# Designing a nanobody against a RinA family regulator

The target is a RinA family phage transcriptional regulator from Bacillaceae, possibly a single domain of it.

Target sequence: MYTLQEISKSKRKKLVKNIEKHLKNYNNYKVAILNLSKQLEFIATNDNLEIFKESVDDDCEFQESVDKLASELQHIKLVKDSIDISLSELTELEYKFVQYRYFKNWTIEKSALEIGYSDKALFVIRNQVMDKLLISLGSVVYM

Starting nanobody, numbered sequentially along the chain: EVQLVESGGGVVQPGGSLRLSCVASRITLYRYLMAWYRQTPGNQRDWLATILRAGFQFYADSVKGRFTVSRDNAKNTVYLQMNSLRPEDTALYYCRDRSRGYWGQGTLVTVSS

The two are predicted to dock like this:
């Protein structure tokens, strides 16, 4: 378990960059989950798997391909779901900050204007959000 | 030799429930893509549900919400829980190891008043 007081400034900065990467990719994760889910559904519903068997030499290699696809989907879903849970604990203002800065990829200036705050105030909000996410995301901050 | 054995079929009234079991010999099932099918006379086998290792489950539209596929790794068994059964669910039910191509011999489910 990590606390904010046990994290050096250097380590905190690295973890916050990882959190920002996840938030910026949040919409890509949603698309990837949909695509991977459809690919697994195709495998699950299609009795004729000649496409996969033509790509691999035997049943063992086929199962390994299915396992990799399922593991990838499970991993991305874990990250995306962890973000969803963590975002539910944010204030309305903090959530709008995340939405504008990361989901819409707006600049700090545009985000501040839309929210009706100064750039300096948004920096304070950013730090509050990251302090919450450093705890709430758990092991996802290292993924 | 690998054998898949279905059980739990029987006669049930409309609206009733049954739980089918599929037990494997000489192989573990928990890792592999396992599926349930059903067949009426003169027709091809219809896919119903599939379960994968990570707990992913997929269902045909005709049974979604009524049937649930699951597994018990300790018993090397895959289940099909069938609820809200209808006369059109009357069929011979098969489990299949889709990864390795094995079929069971089937268990009969009859839904009639």
């Amino acid at each position: 378990m990590y606390t904010l007081q046990e994290i050096s400034k250097s380590k905190r900065k690295k973890l916050v960059k990882n959190i920002e990467k996840h938030l910026k990719n949040y919409n890509n994760y949603k698309v990837a989950i949909l695509n991977l889910s459809k690919q697994l559904e195709f495998i699950a519903t299609n009795d004729n798997l000649e496409i996969f068997k033509e790509s691999v030499d035997d049943d063992c290699e086929f199962q390994e391909s299915v396992d990799k696809l399922a593991s990838e989907l499970q991993h991305i879903k874990l990250v995306k779901d962890s973000i969803d849970i963590s975002l539910s604990e944010l204030t309305e203002l903090e959530y709008k900050f995340v939405q504008y800065r990361y989901f819409k990829n707006w600049t700090i200036e545009k985000s501040a204007l839309e929210i009706g705050y100064s750039d300096k105030a948004l920096f304070v909000i950013r730090n509050q959000v990251m302090d919450k996410l450093l705890i709430s995301l758990g092991s996802v901050v290292y993924m | 030799e690998v054998q898949l054995v279905e059980s739990g079929g029987g006669v049930v009234q409309p609206g009733g429930s049954l739980r089918l079991s599929c037990v494997a010999s000489r192989i573990t099932l928990y890792r592999y893509l396992m599926a349930w099918y059903r067949q009426t006379p003169g027709n091809q086998r219809d896919w119903l549900a599939t379960i994968l290792r990570a707990g992913f489950q997929f269902y045909a539209d005709s049974v979604k919400g009524r049937f649930t596929v699951s597994r018990d790794n300790a018993k090397n068994t895959v289940y099909l829980q069938m609820n809200s059964l209808r006369p059109e669910d009357t069929a011979l039910y098969y489990c299949r190891d889709r990864s390795r191509g094995y079929w069971g011999q089937g268990t009969l489910v009859t839904v009639s008043s």

All structures and binding effects here are computed estimates that only experiments could confirm.

## Round 1

What happens with L33E+R53F+F56L+R98N, spread across the binder's three CDR loops?

Result: The combination is expected to hurt, and it cannot be placed reliably on the target. In the parent sequence, L33 rests on target V66, F56 covers target A70, L73 and Q74, and R98 hydrogen-bonds to the target backbone. Any of these could have suffered, so no single swap takes the blame.

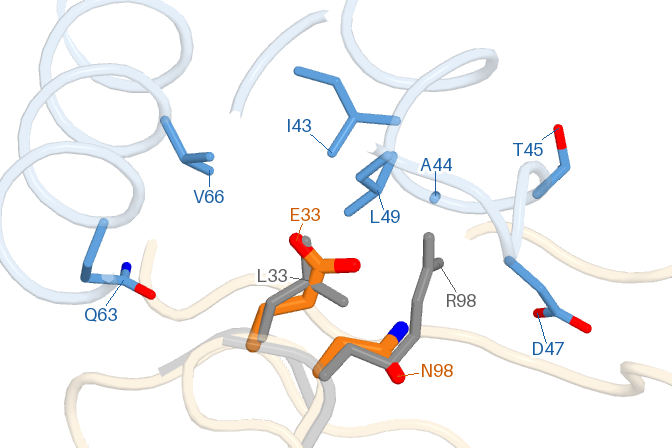
R98N and L33E, overlaid on the earlier pose near target I43, A44 and V66, with old side chains gray, new ones orange and target residues blue. The close-ups each come from a single predicted structure, whose polar contacts are dashed; the description keeps to bonds found in a majority of the models.

## Round 2

How does F58L, in CDR2, fare?

Result: The swap is predicted to be deleterious, leaving the binding position uncertain. F58 lies against target L40, E41 and A44. Leucine is also hydrophobic, but probably covers this helix face less well than a flat ring.

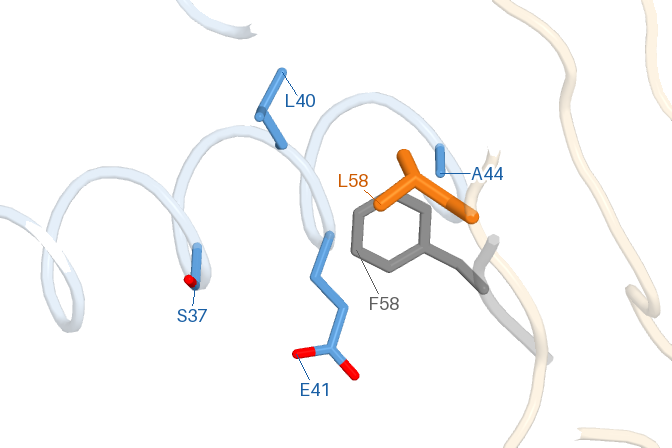
F58L beside target L40, E41 and A44.

## Round 3

What does moving a side-chain branch with L33I do in CDR1?

Result: The swap is predicted to be neutral, and the parent sequence stays. Isoleucine keeps leucine's contact with target V66 and adds target F62. Either shape seems to suit this hydrophobic patch.

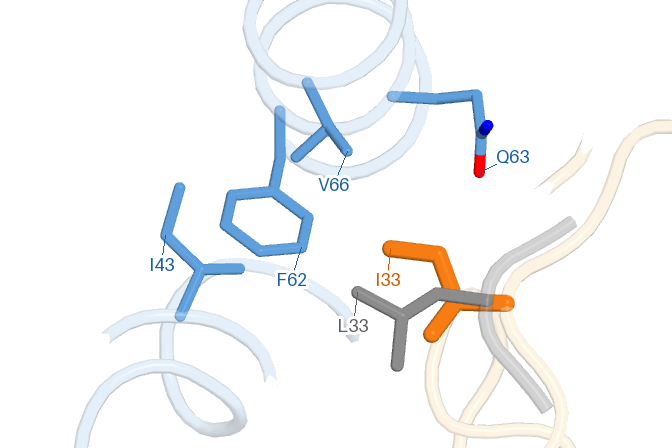
L33I near target F62 and V66.

## Round 4

Does the choice of positive side chain matter in CDR3, as tested by R98K?

Result: Lysine is favored by the calculation, and this becomes the parent sequence. Like arginine, it hydrogen-bonds to the backbone of target I43, A44 and N46, where a helix ends. Its compact charged tip may fit better among the carbonyl oxygens there. Elsewhere, binder S99 gains a backbone hydrogen bond to target K53, while binder L52 leaves target V66.

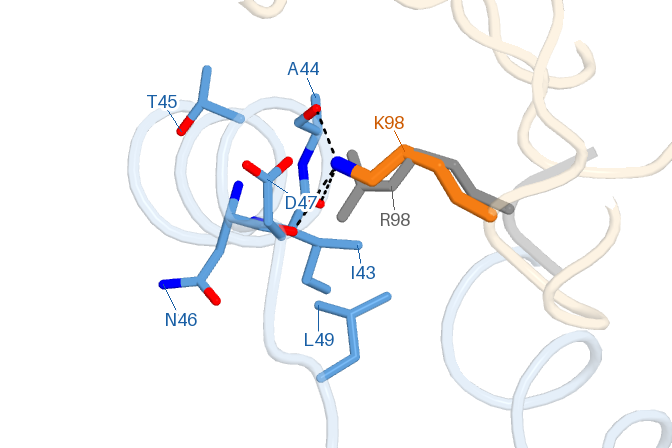
R98K near target I43, A44 and N46.

## Round 5

What follows from Y32S+F56Y, which removes a CDR1 ring and adds a CDR2 hydroxyl?

Result: The pair ranks lower. Y56 keeps the contacts with target A70, L73 and Q74, but S32 only grazes target Q63, which tyrosine lay against. Binder S99 and R100 also lose packing, despite gains at binder L52 and K98. The two swaps cannot be separated here.

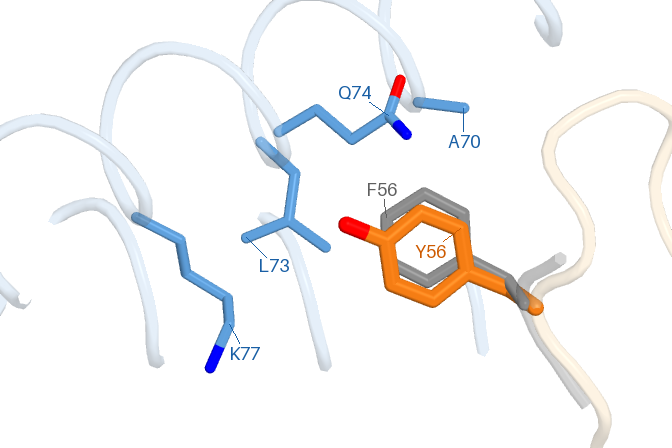
F56Y beside target A70, L73 and Q74.

## Round 6

How does K98N, a shorter, uncharged side chain in CDR3, compare?

Result: It is predicted to be damaging. Asparagine touches target L49 but makes none of lysine's three hydrogen bonds to the target backbone, and binder Y37 stops packing against target D47. Reach and positive charge both appear useful at the helix end.

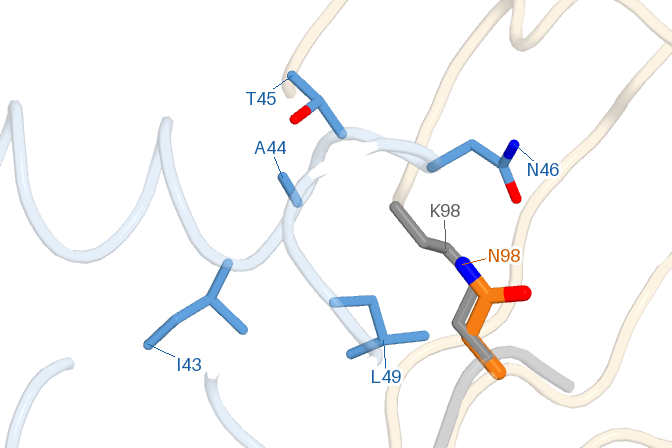
K98N near target I43, A44, N46 and L49.

## Round 7

What is the effect of L33M+S99T, in CDR1 and CDR3?

Result: The pair is expected to help, and both swaps enter the parent sequence. L33 has only glancing contacts by this stage, whereas flexible M33 settles against target I43 and F62. T99 keeps serine's hydrogen bonds to target K53 and Q63, and packs against Q63 instead of F62. A closer fit at either position could explain the gain.

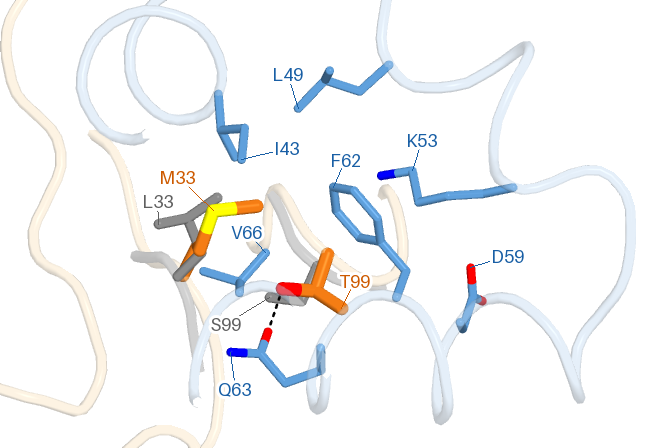
L33M and S99T near target I43, K53, F62 and Q63.

## Round 8

How does R31Q+M33S+K98R+T99N, across CDR1 and CDR3, turn out?

Result: The set is strongly disfavored by the calculation. Neither Q31 nor S33 holds a lasting contact, so methionine's hydrophobic packing disappears. R98 gains a salt bridge to target D47 but drops the bonds to target N46 and K53, and N99 keeps only its hydrogen bond to target Q63. The losses probably add up.

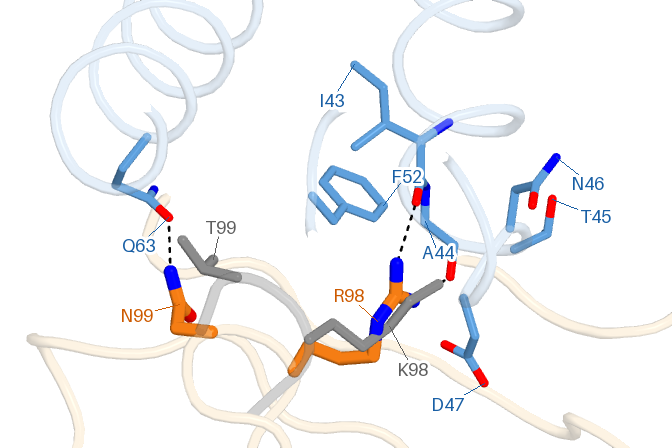
K98R and T99N near target I43, A44, D47 and Q63.

## Round 9

What comes of L52I+R53Y+A54T in CDR2, together with G101Q in CDR3?

Result: This variant ranks lower. Y53 gives up arginine's salt bridge to target D67, although binder R31 forms one instead. T54 trades a backbone hydrogen bond to target Q74 for packing on A70 and Q74. I52 still touches target L40, and Q101 stays peripheral. These mixed changes identify no clear cause.

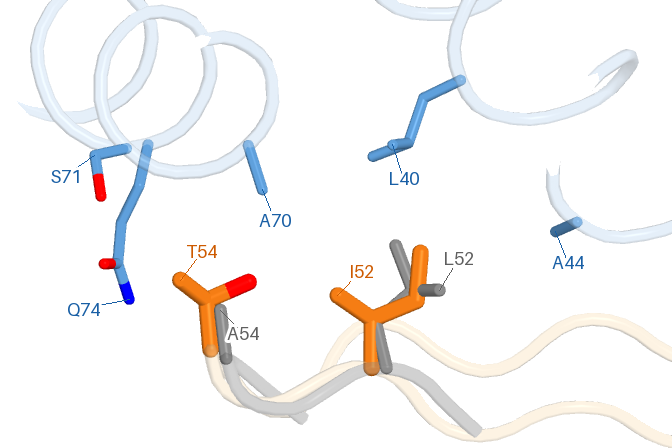
L52I and A54T near target L40, A70 and Q74.

## Round 10

What does Y32S do on its own in CDR1?

Result: It is expected to hurt. Serine hardly reaches target Q63, suggesting that the tyrosine ring supplies useful packing. This swap may also account for the outcome of round 5.

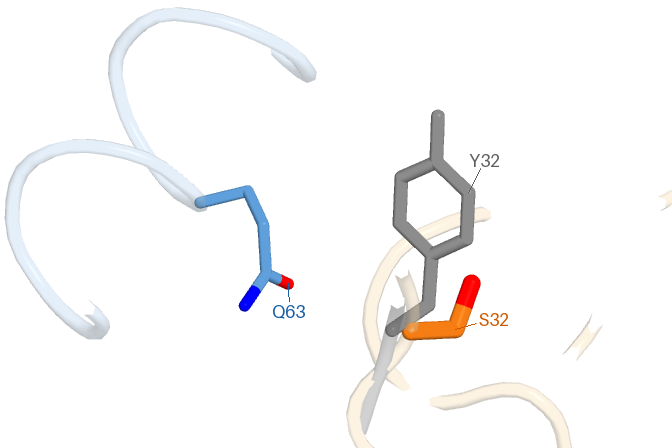
Y32S beside target Q63.

## Round 11

How does CDR2 respond to T50N+F58V?

Result: The pair is predicted to be highly deleterious, and no dependable binding position emerges. Both original residues touch target A44, and T50 also hydrogen-bonds to its backbone. Losing the ring at 58 echoes round 2, though N50 may contribute too.

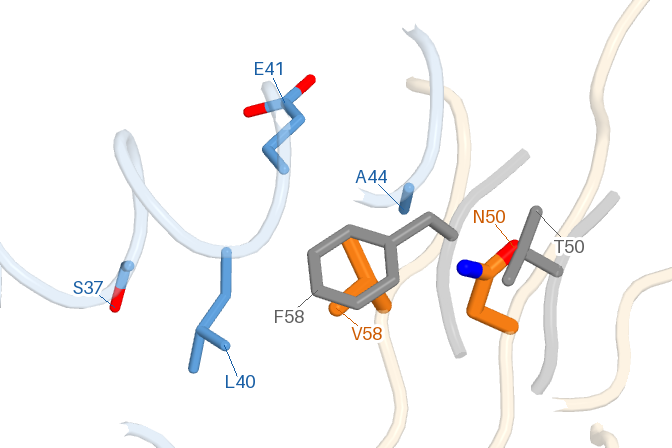
T50N and F58V near target L40, E41 and A44.

## Round 12

What about four CDR2 swaps, R53T+A54L+Q57L+F58Y?

Result: The set is predicted to be advantageous and becomes the parent sequence. T53 replaces the salt bridge to target D67 with a hydrogen bond. L54 gives up a backbone bond to target Q74 but adds packing on A70 and S71. Y58 preserves the ring's contacts, while L57, like glutamine, makes no stable contact. Added helix coverage is a plausible benefit, but no swap is tested alone.

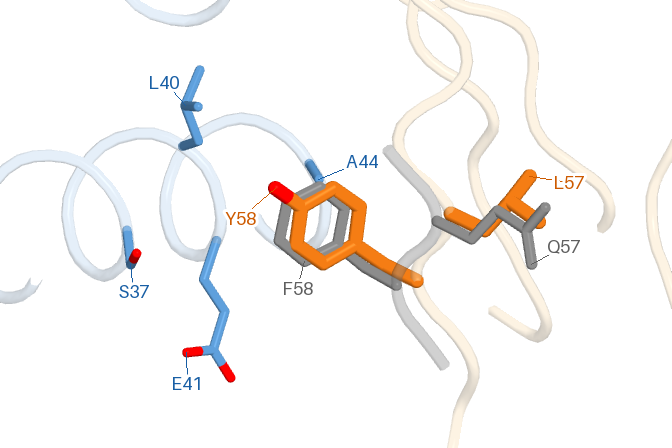
F58Y and Q57L, with target L40, E41 and A44.

## Round 13

How do two beta-branched side chains, L54V+Y58I, fare in CDR2?

Result: The variant ranks far lower. I58 loses target L40, and V54 shifts from target S71 to Q74. Binder F56 picks up target L40 but leaves A70 and Q74. The smaller side chains may unsettle the loop's fit across both helices.

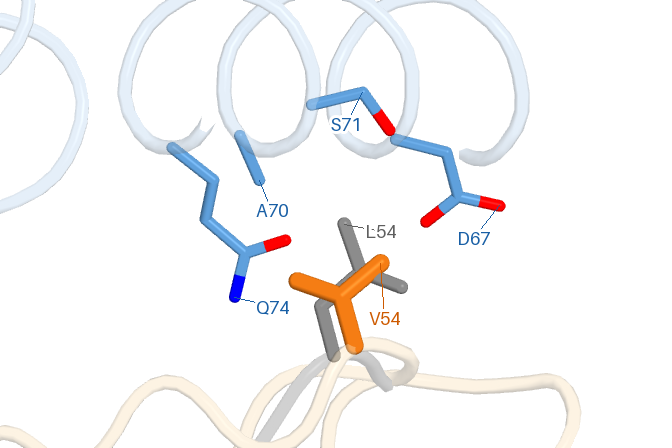
L54V near target A70, S71 and Q74.

## Round 14

What happens with Y32H in CDR1 plus the CDR3 charge reversal K98E?

Result: The pair is predicted to be severely damaging. Position 32 only brushes target Q63, before and after. E98 loses the bonds to the backbone of target I43, A44 and N46, and binder Y37 lets go of target D47. Glutamate is the likelier cause, since a negative charge is poorly matched to carbonyl oxygens and a nearby aspartate.

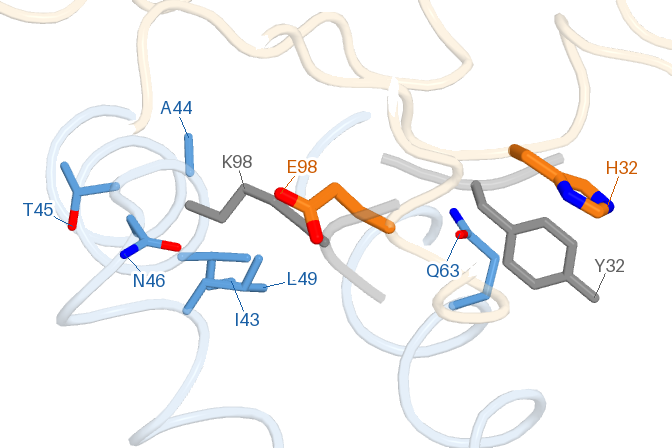
Y32H and K98E near target I43, A44, N46 and Q63.

## Round 15

What is the effect of placing an acid in CDR2 with Y58E?

Result: The calculation disfavors it. E58 still touches target E41 and A44, but loses L40 and brings its negative charge close to E41. Repulsion and the missing ring probably outweigh the new contacts made by binder R31 and L52.

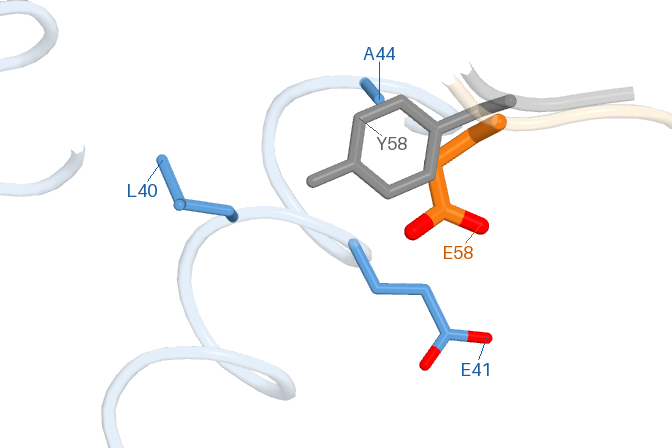
Y58E beside target L40, E41 and A44.

## Round 16

How does R31M+T99F, two hydrophobic replacements in CDR1 and CDR3, compare?

Result: The pair is expected to hurt considerably. M31 loses arginine's faint contact with target Q63. F99 reaches target F62 but cannot make threonine's side-chain hydrogen bond, and it loses Q63. Binder M33 and K98 both lose target I43, suggesting that the bulky ring displaces its neighbors, though M31's share is unknown.

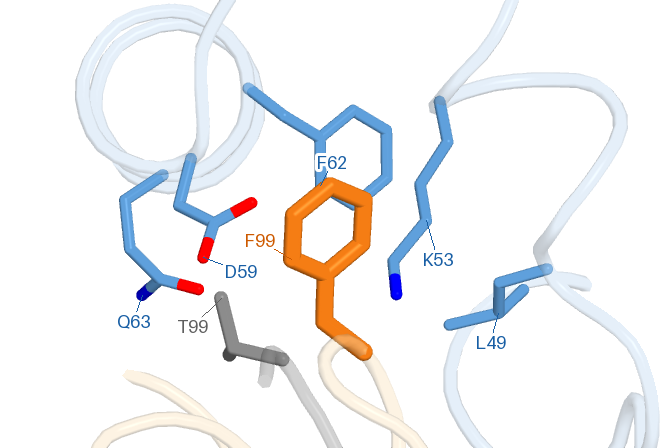
T99F near target D59, F62 and Q63.

## What this target wants from a binder

The best design comes from round 12 and carries L33M+R53T+A54L+Q57L+F58Y+R98K+S99T. It ranks far higher than the start, with moderate confidence in its predicted interface.

Final sequence: EVQLVESGGGVVQPGGSLRLSCVASRITLYRYMMAWYRQTPGNQRDWLATILTLGFLYYADSVKGRFTVSRDNAKNTVYLQMNSLRPEDTALYYCRDKTRGYWGQGTLVTVSS

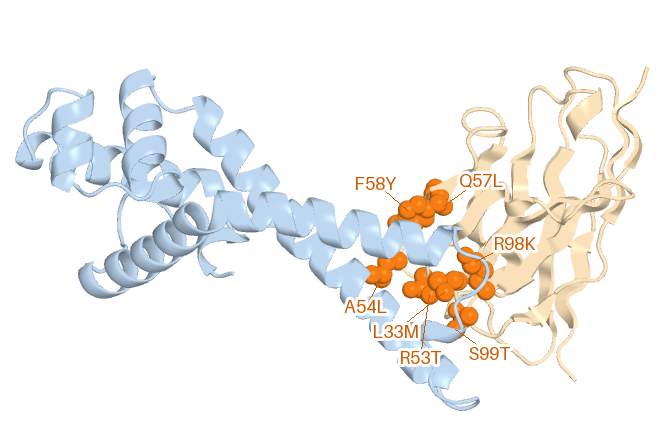
The final complex, with the target pale blue, the binder pale orange and side chains that differ from the start as orange spheres.

The predictions most clearly favor lysine at binder position 98, bonding to the backbone of target I43, A44 and N46, and an aromatic ring at 58, covering target L40, E41 and A44. They also favor keeping binder Y32 over serine.

Support from combined swaps points to a hydrophobic residue at binder 33 against target I43 and F62, a small hydroxyl side chain at 99 for target Q63, and T53 with L54 along target D67, A70 and S71. Binder Y37, W47, T50 and F56 complete the main modelled contacts, though none is varied alone.

The calculations argue against short or acidic side chains at binder 98, against aliphatic or acidic ones at 58 and, less certainly, against a bulky ring at 99.